# Editing a nanobody against a Streptomyces toxin-antitoxin protein

The target was the cytotoxic translational repressor of a toxin-antitoxin stability system from Streptomyces.

Target sequence: MTYELIVPPSIQRQIAGFPVGDQAELIAFFDRLPDECEQITEPRGLEVPDSPVRMRIKGLSRLVVTVLLNDTTITVTVIEITEPHGD

Starting nanobody, numbered sequentially along the chain: EVQLVESGGGLVQPGGSLRLSCAASGFTFSDYAMHWVRQAPGKGLEWIGRIGSRGGTTYAPSLKSLVTISRDNSKNTLYLQMNSLRAEDTATYYCVRGVLIYTGFLGAHWGQGTTVTVSS

The two are predicted to dock like this:
């Protein structure tokens, strides 16, 4: 099943502000989301049974990406990119 | 540097078939989804379809029965097979590496295009 990837304008602007290496890593990850979103992300907390909407997370080298899967519309939306306090 | 070079365009009769190729270099081809996009004279860009790194395909609904996208990762080559060609399929055809979103592509690399003319 192939999901339609949605990257809101606010997220696009945020990405443009990251270092080039982070941007490249994000693009490579986004490239896989349509076909592999369930395999390459993990649940972000408890998923409600039978809900078509699921919140998923992926840790990259420096960034954490939160996506929302909607199984009714077959979409995956990037809703948050954060920089955790890191080491 | 990422390079995409389309080939295989030309003149073809209505009802005919044609296979376009896109030679890729400058990146690990097998790691990326690839797209075909076309532009008819005087028209906007029209997305044709996508093939994922693992071979899964998705097509524009209006073209699903007429086209097949395939890839040969050992040759770094993307293919578009078009059948039952019609005058409205006259266009410049591009291969694209990038992430498709509603407004276009993120991180897009475009080939220069190959022109298909469907005419009696």
């Amino acid at each position: 099943m192939t999901y339609e990837l949605i990257v809101p304008p606010s997220i696009q602007r945020q990405i443009a502000g990251f270092p080039v290496g982070d941007q490249a890593e994000l693009i490579a990850f986004f490239d896989r989301l349509p076909d592999e979103c369930e395999q390459i992300t993990e649940p972000r907390g408890l998923e409600v049974p039978d809900s078509p909407v699921r919140m998923r997370i992926k840790g990259l080298s420096r960034l954490v990406v939160t996506v929302l899967l909607n199984d009714t519309t077959i979409t995956v939306t990037v809703i948050e990119i954060t920089e955790p306090h890191g080491d | 540097e990422v390079q995409l070079v389309e080939s295989g365009g030309g003149l073809v009769q209505p009802g005919g078939s044609l296979r376009l190729s896109c030679a890729a270099s400058g990146f690990t081809f097998s790691d990326y989804a690839m797209h075909w996009v076309r532009q008819a004279p005087g028209k906007g860009l029209e997305w044709i379809g996508r093939i994922g790194s693992r071979g899964g395909t998705t097509y524009a609904p209006s073209l699903k029965s007429l086209v097949t996208i395939s890839r040969d990762n050992s040759k770094n080559t993307l293919y578009l097979q078009m059948n039952s060609l019609r005058a409205e399929d006259t266009a410049t055809y591009y291969c694209v590496r990038g992430v498709l979103i509603y407004t276009g592509f993120l991180g897009a690399h475009w080939g220069q295009g190959t022109t298909v003319t469907v005419s009696s």

Every structure and every verdict on binding came from prediction, not measurement.

## 1. Serine in place of Leu106

With serine in place of Leu106 in CDR3, the nanobody ranked worse than the starting design, which remained the incumbent. The leucine had rested against the target's Val7, Ile27 and Phe30, and the variant had no reliable predicted pose. A small polar side chain was probably a poor cover for this hydrophobic patch.

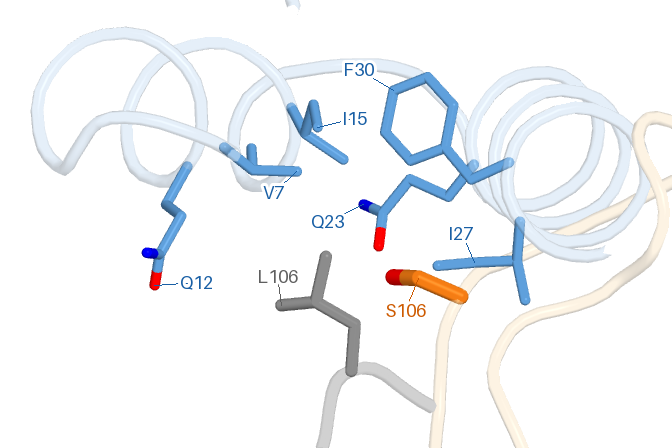
Serine (orange) in place of Leu106 (gray), overlaid on the earlier pose, with target residues including Val7, Ile27 and Phe30 in blue. In every panel, a dashed line is a polar contact in that particular model; the description keeps to bonds found in a majority of the models.

## 2. Lysine in place of Arg50

Lysine in place of Arg50 in CDR2 ranked worse and was dropped. On the target, the arginine had hydrogen-bonded to the Asp31 backbone, lain against Pro34 and formed a salt bridge with Asp35. The variant could not be placed with confidence. Lysine kept the charge, so the position seemed to need arginine's broad, flat guanidinium group, which can engage several partners at once.

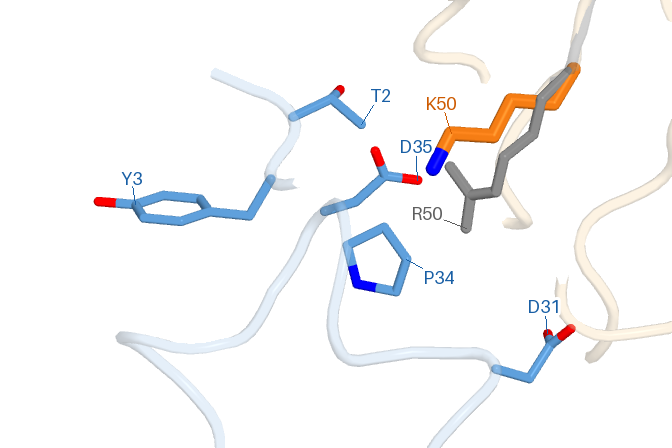
Lysine in place of Arg50, overlaid on the earlier pose beside target Asp31, Pro34 and Asp35.

## 3. Lysine in place of Ala33

Putting lysine in place of Ala33 in CDR1 gave a design that ranked worse, leaving the incumbent unchanged. The alanine had used its backbone to hydrogen-bond to target Asp31, and with lysine the binding mode became uncertain. Despite the acidic residues nearby, a long side chain may have had no room where the backbone came so close.

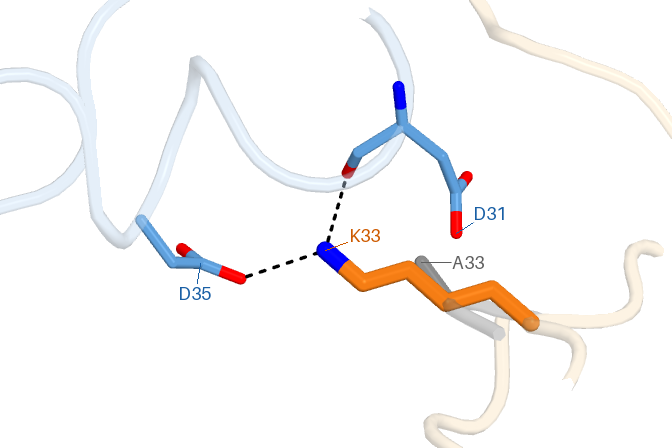
Lysine in place of Ala33, with target Asp31 and Asp35.

## 4. Glutamine in place of Tyr32

Glutamine in place of Tyr32 in CDR1 ranked worse and was not kept. The tyrosine had only grazed target Asp31, yet no dependable pose emerged without it. So light a contact did not explain the loss.

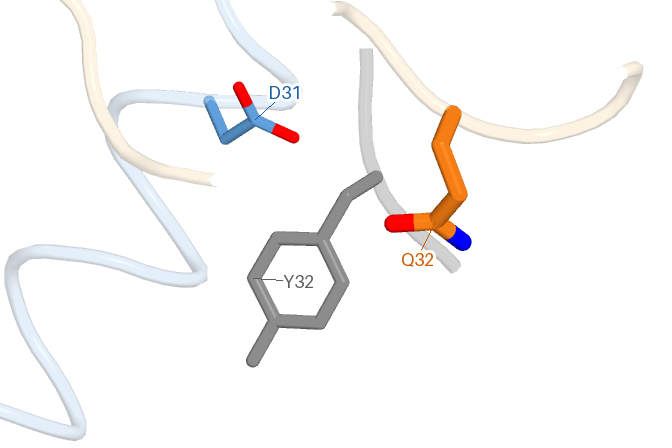
Glutamine in place of Tyr32, with target Asp31.

## 5. Arginine in place of Tyr32

With arginine in place of Tyr32, the design ranked far better and became the incumbent. Where tyrosine had hardly met target Asp31, arginine lay against it and formed a salt bridge. The gain probably came from giving a charged partner to an aspartate already surrounded by the binder's Ala33, Arg50 and Val99.

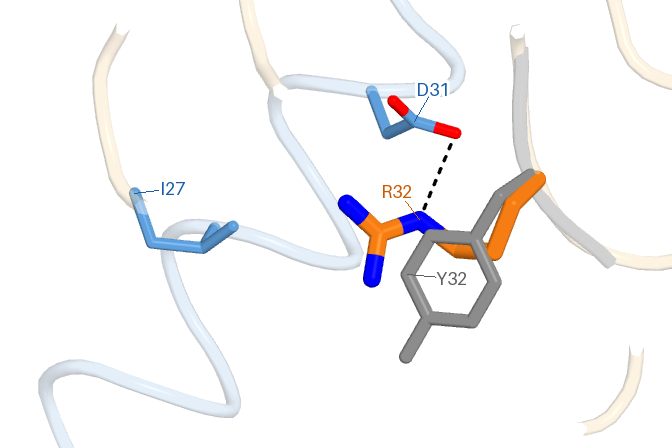
Arginine in place of Tyr32, with target Ile27 and Asp31.

## 6. Tyrosine in place of Val99

Tyrosine in place of Val99 in CDR3 ranked far worse than the new incumbent and was discarded. The valine had sat against target Phe30 and Asp31, whereas the variant had no well-defined position on the target. The large phenol ring was probably too bulky for this central spot.

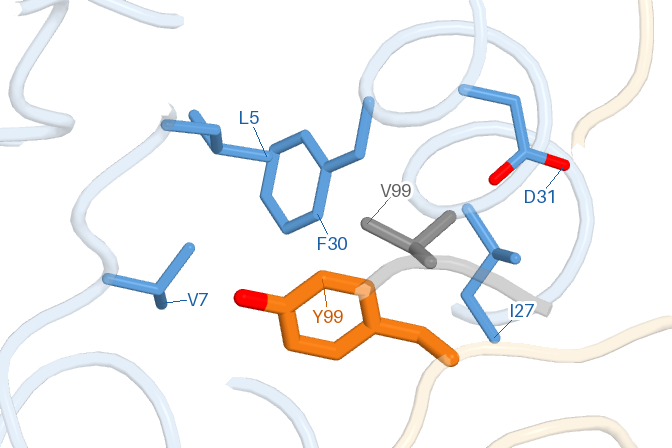
Tyrosine in place of Val99, with target residues including Ile27, Phe30 and Asp31.

## 7. Asparagine in place of Arg32

The design ranked far worse with asparagine in place of the binder's Arg32, so arginine stayed. The packing and salt bridge with target Asp31 gave way to an uncertain pose. Short and neutral, asparagine presumably supplied neither the reach nor the charge for that pairing.

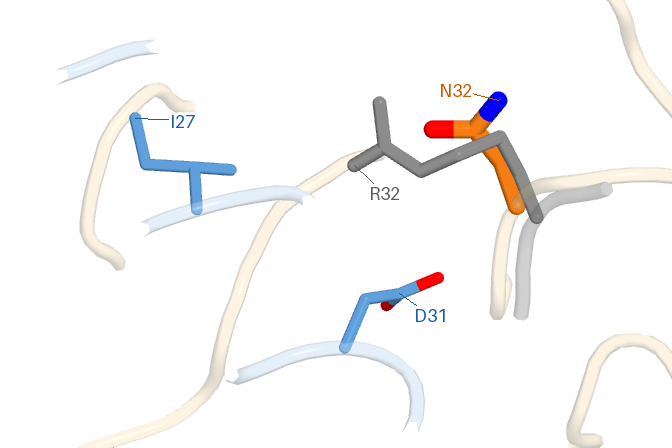
Asparagine in place of binder Arg32, with target Ile27 and Asp31.

## 8. Threonine in place of Gly56

Threonine in place of Gly56 in CDR2 ranked better and joined Arg32 in the incumbent. Glycine, lacking a side chain, had scarcely reached target Asp35, while threonine settled against it. The benefit seemed to come from added contact with the aspartate that binder Arg50 also engaged, since no hydrogen bond from the new hydroxyl to the target was seen.

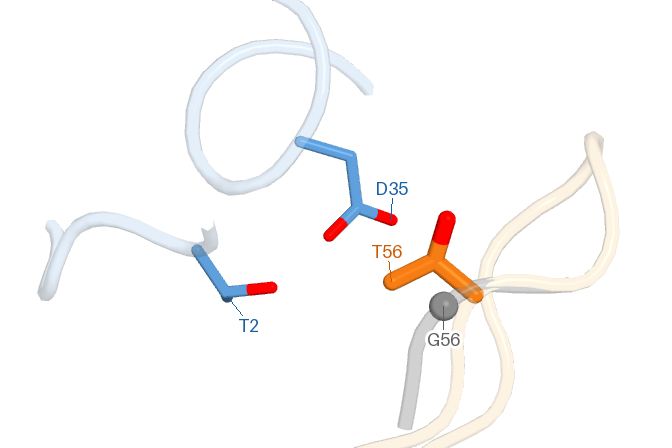
Threonine in place of Gly56, with target Thr2 and Asp35.

## 9. Tyrosine in place of Arg32

Restoring tyrosine in place of the binder's Arg32, now alongside Thr56, ranked worse, and the incumbent stood. The salt bridge and close packing with target Asp31 dwindled to a faint touch. This mirrored trial 5 and suggested that the charge pair still mattered after the CDR2 edit.

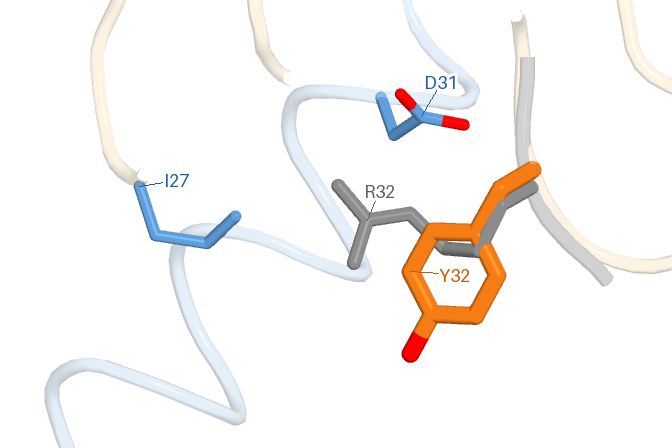
Tyrosine in place of binder Arg32, with target Ile27 and Asp31.

## 10. Lysine in place of Val99

A variant with lysine in place of Val99 ranked far worse and was set aside. Valine's fit against target Phe30 and Asp31 was replaced by no trustworthy arrangement. Lysine might have paired with the aspartate, but it also brought length and charge next to a hydrophobic ring. Together with trial 6, this pointed to a need for a compact nonpolar residue.

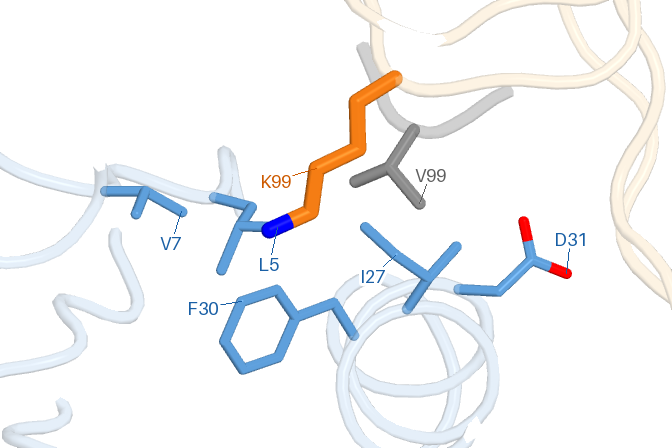
Lysine in place of Val99, overlaid on the earlier pose near target Ile27, Phe30 and Asp31.

## 11. Isoleucine in place of Ala33

Isoleucine in place of Ala33 ranked far worse, and alanine was retained. The incumbent had a backbone hydrogen bond from this position to target Asp31, but the variant's placement was unresolved. Both a charged and a hydrophobic replacement had now lost ground, which made size the likelier problem.

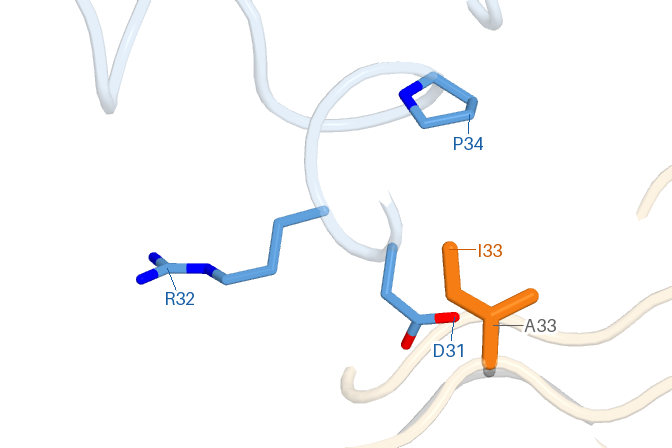
Isoleucine in place of Ala33, overlaid on the earlier pose beside the target's Asp31, Arg32 and Pro34.

## 12. Asparagine in place of Ala33

With asparagine in place of Ala33, the design ranked far worse and was not carried forward. Asparagine preserved the backbone hydrogen bond to target Asp31, added a bond to that residue's backbone and pressed against it. Binder Ile101 also gained contact with target Leu5.

The losses lay in CDR2. Binder Arg50 lost its hydrogen bond to the target's Asp31 backbone and its contact with Pro34, and binder Arg54 no longer packed against target Glu36. The larger residue apparently made its own contacts at the expense of more valuable ones nearby.

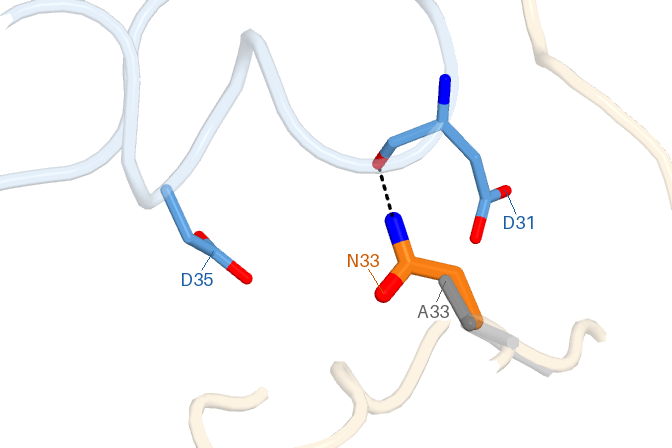
Asparagine in place of Ala33, with target Asp31 and Asp35.

## 13. Valine in place of Gly107

Valine in place of Gly107 in CDR3 ranked far worse, leaving the incumbent as it was. The glycine had only brushed target Ile27, and the variant yielded no convincing complex. That contact did not account for the drop. One possibility was that the loop needed a backbone shape that glycine adopts easily and branched valine does not.

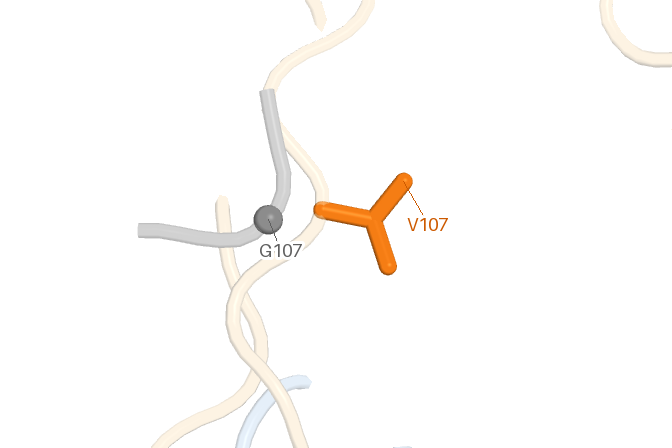
Valine in place of Gly107, overlaid on the earlier pose.

## 14. Asparagine in place of Leu106

The nanobody ranked far worse with asparagine in place of Leu106, and the edit was dropped. Leucine had covered target Val7, Ile27 and Phe30, while the asparagine variant could not be positioned reliably. Because the two side chains are similar in size and shape, this result and the serine in trial 1 suggested that nonpolar character was what the patch required.

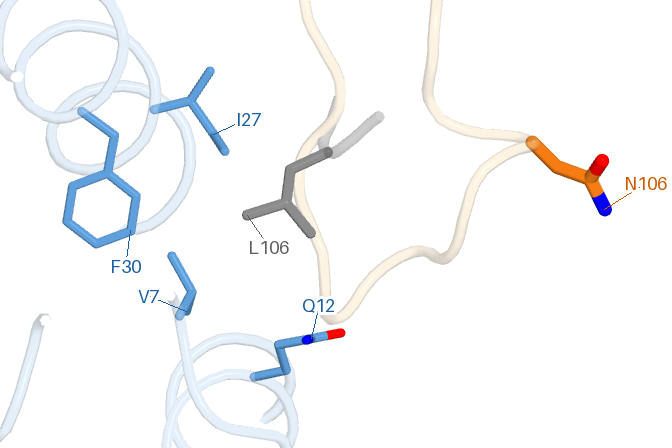
Asparagine in place of Leu106, overlaid on the earlier pose with target Val7, Gln12, Ile27 and Phe30.

## 15. Isoleucine in place of Arg32

Isoleucine in place of the binder's Arg32 ranked worse and was not adopted. It made only marginal contact with target Asp31, and the salt bridge was gone. Elsewhere, binder Val99 picked up target Ile27 and binder Ile101 picked up target Gln12, but this extra packing seemingly could not make up for the lost charge pair.

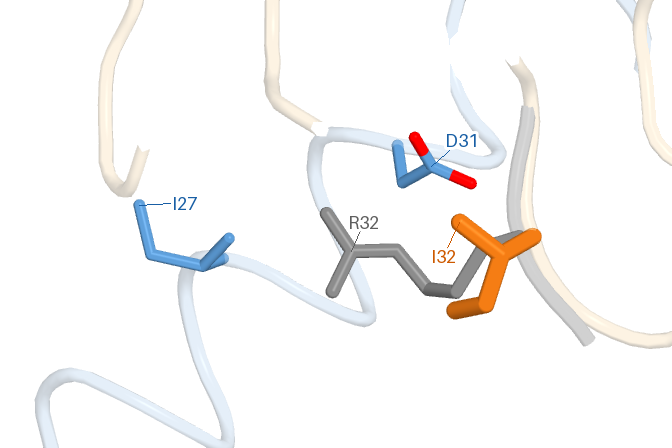
Isoleucine in place of binder Arg32, with target Ile27 and Asp31.

## 16. Arginine in place of Tyr102

Putting arginine in place of Tyr102 in CDR3 gave a design that ranked better, and it became the incumbent with Arg32 and Thr56 retained. The tyrosine had made no consistent contact with the target. Arginine lay along Glu4 and Ile6 on a target strand and formed a salt bridge with Glu4. Its long side chain probably suited this mixed surface, offering a hydrocarbon stem for packing and a positive tip for the glutamate.

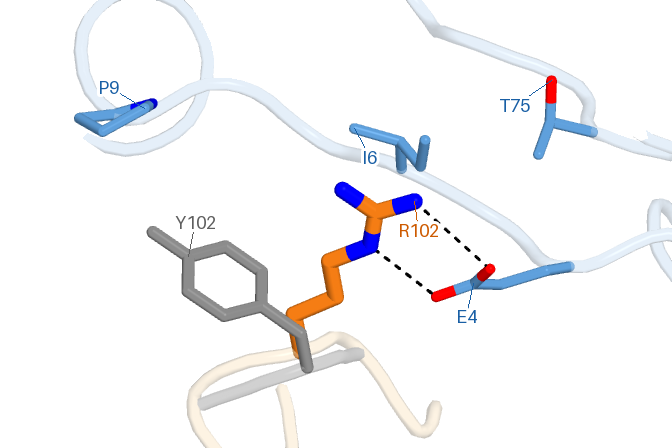
Arginine in place of Tyr102, with target Glu4, Ile6, Pro9 and Thr75.

## 17. Asparagine in place of Leu106

Asparagine in place of Leu106, this time with Arg102 present, ranked far worse and was discarded. In this incumbent the leucine touched target Gln12 as well as Val7, Ile27 and Phe30, and without it the pose was again in doubt. The added salt bridge on the strand appeared to be no substitute for the hydrophobic anchor.

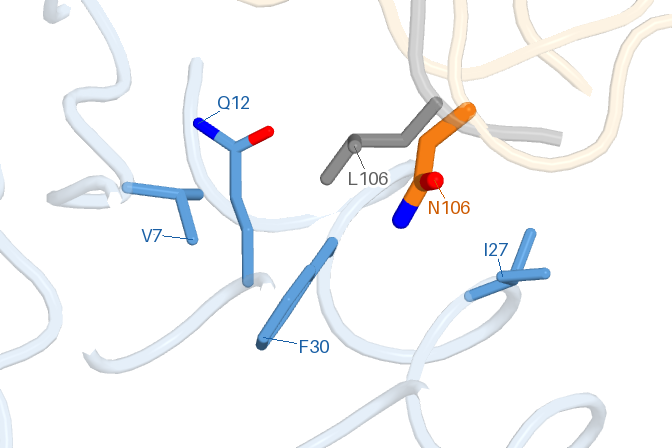
Asparagine in place of Leu106, with target Val7, Gln12, Ile27 and Phe30.

## 18. Lysine in place of Arg32

With lysine in place of the binder's Arg32, the design ranked worse, and the incumbent held. Although still positive, lysine only skimmed target Asp31 and did not reproduce arginine's salt bridge or packing. Charge alone therefore seemed insufficient, and arginine's longer reach and forked hydrogen-bonding tip probably mattered too.

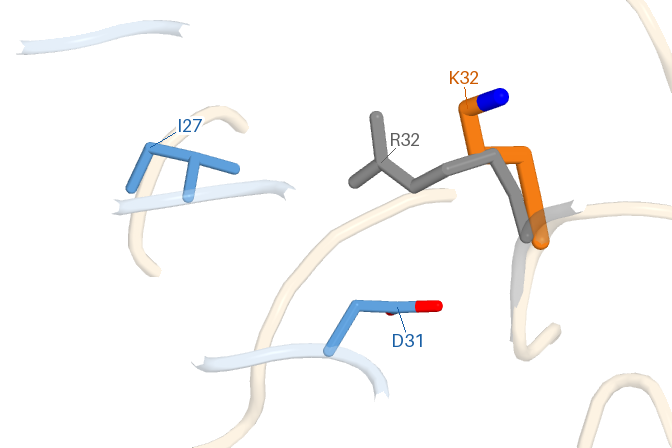
Lysine in place of binder Arg32, with target Ile27 and Asp31.

## The final design

The best design carried arginine in place of Tyr32, threonine in place of Gly56 and arginine in place of Tyr102. It ranked far better than the starting nanobody, and its interface was predicted with confidence.

Final sequence: EVQLVESGGGLVQPGGSLRLSCAASGFTFSDRAMHWVRQAPGKGLEWIGRIGSRGTTTYAPSLKSLVTISRDNSKNTLYLQMNSLRAEDTATYYCVRGVLIRTGFLGAHWGQGTTVTVSS

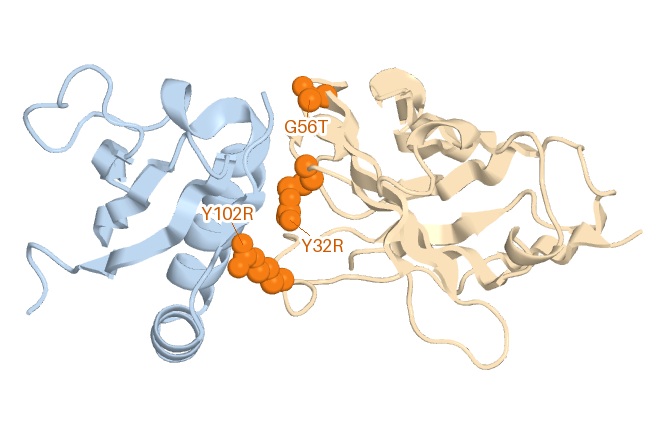
The whole final complex, with the target in pale blue, the binder in pale orange and the side chains that differ from the start as orange spheres.

## What this target wanted from a binder

The predictions favored arginines facing the target's acidic residues. Binder Arg32 paired with target Asp31, Arg50 with Asp35 and Arg102 with Glu4, and lysine ranked worse at both 32 and 50. Binder Arg54 paired with target Glu36 despite lying near the target's own Arg32, though no trial tested its value. At binder position 56, threonine against target Asp35 was preferred to glycine.

They also favored nonpolar CDR3 residues on the target's hydrophobic patch: Leu106 over Val7, Ile27 and Phe30, and a compact Val99 against Phe30 and the adjoining Asp31. Binder Ile101 contacted target Val7 but was never edited. Binder positions 33 and 107 did best left small, as alanine and glycine.

By these predictions, the binder edits to avoid were polar residues at 106, bulky or charged ones at 99, larger side chains at 33 or 107, and replacements for arginine at 32 or 50. New contacts did not ensure stronger predicted binding when they came at the cost of those the arginines already made.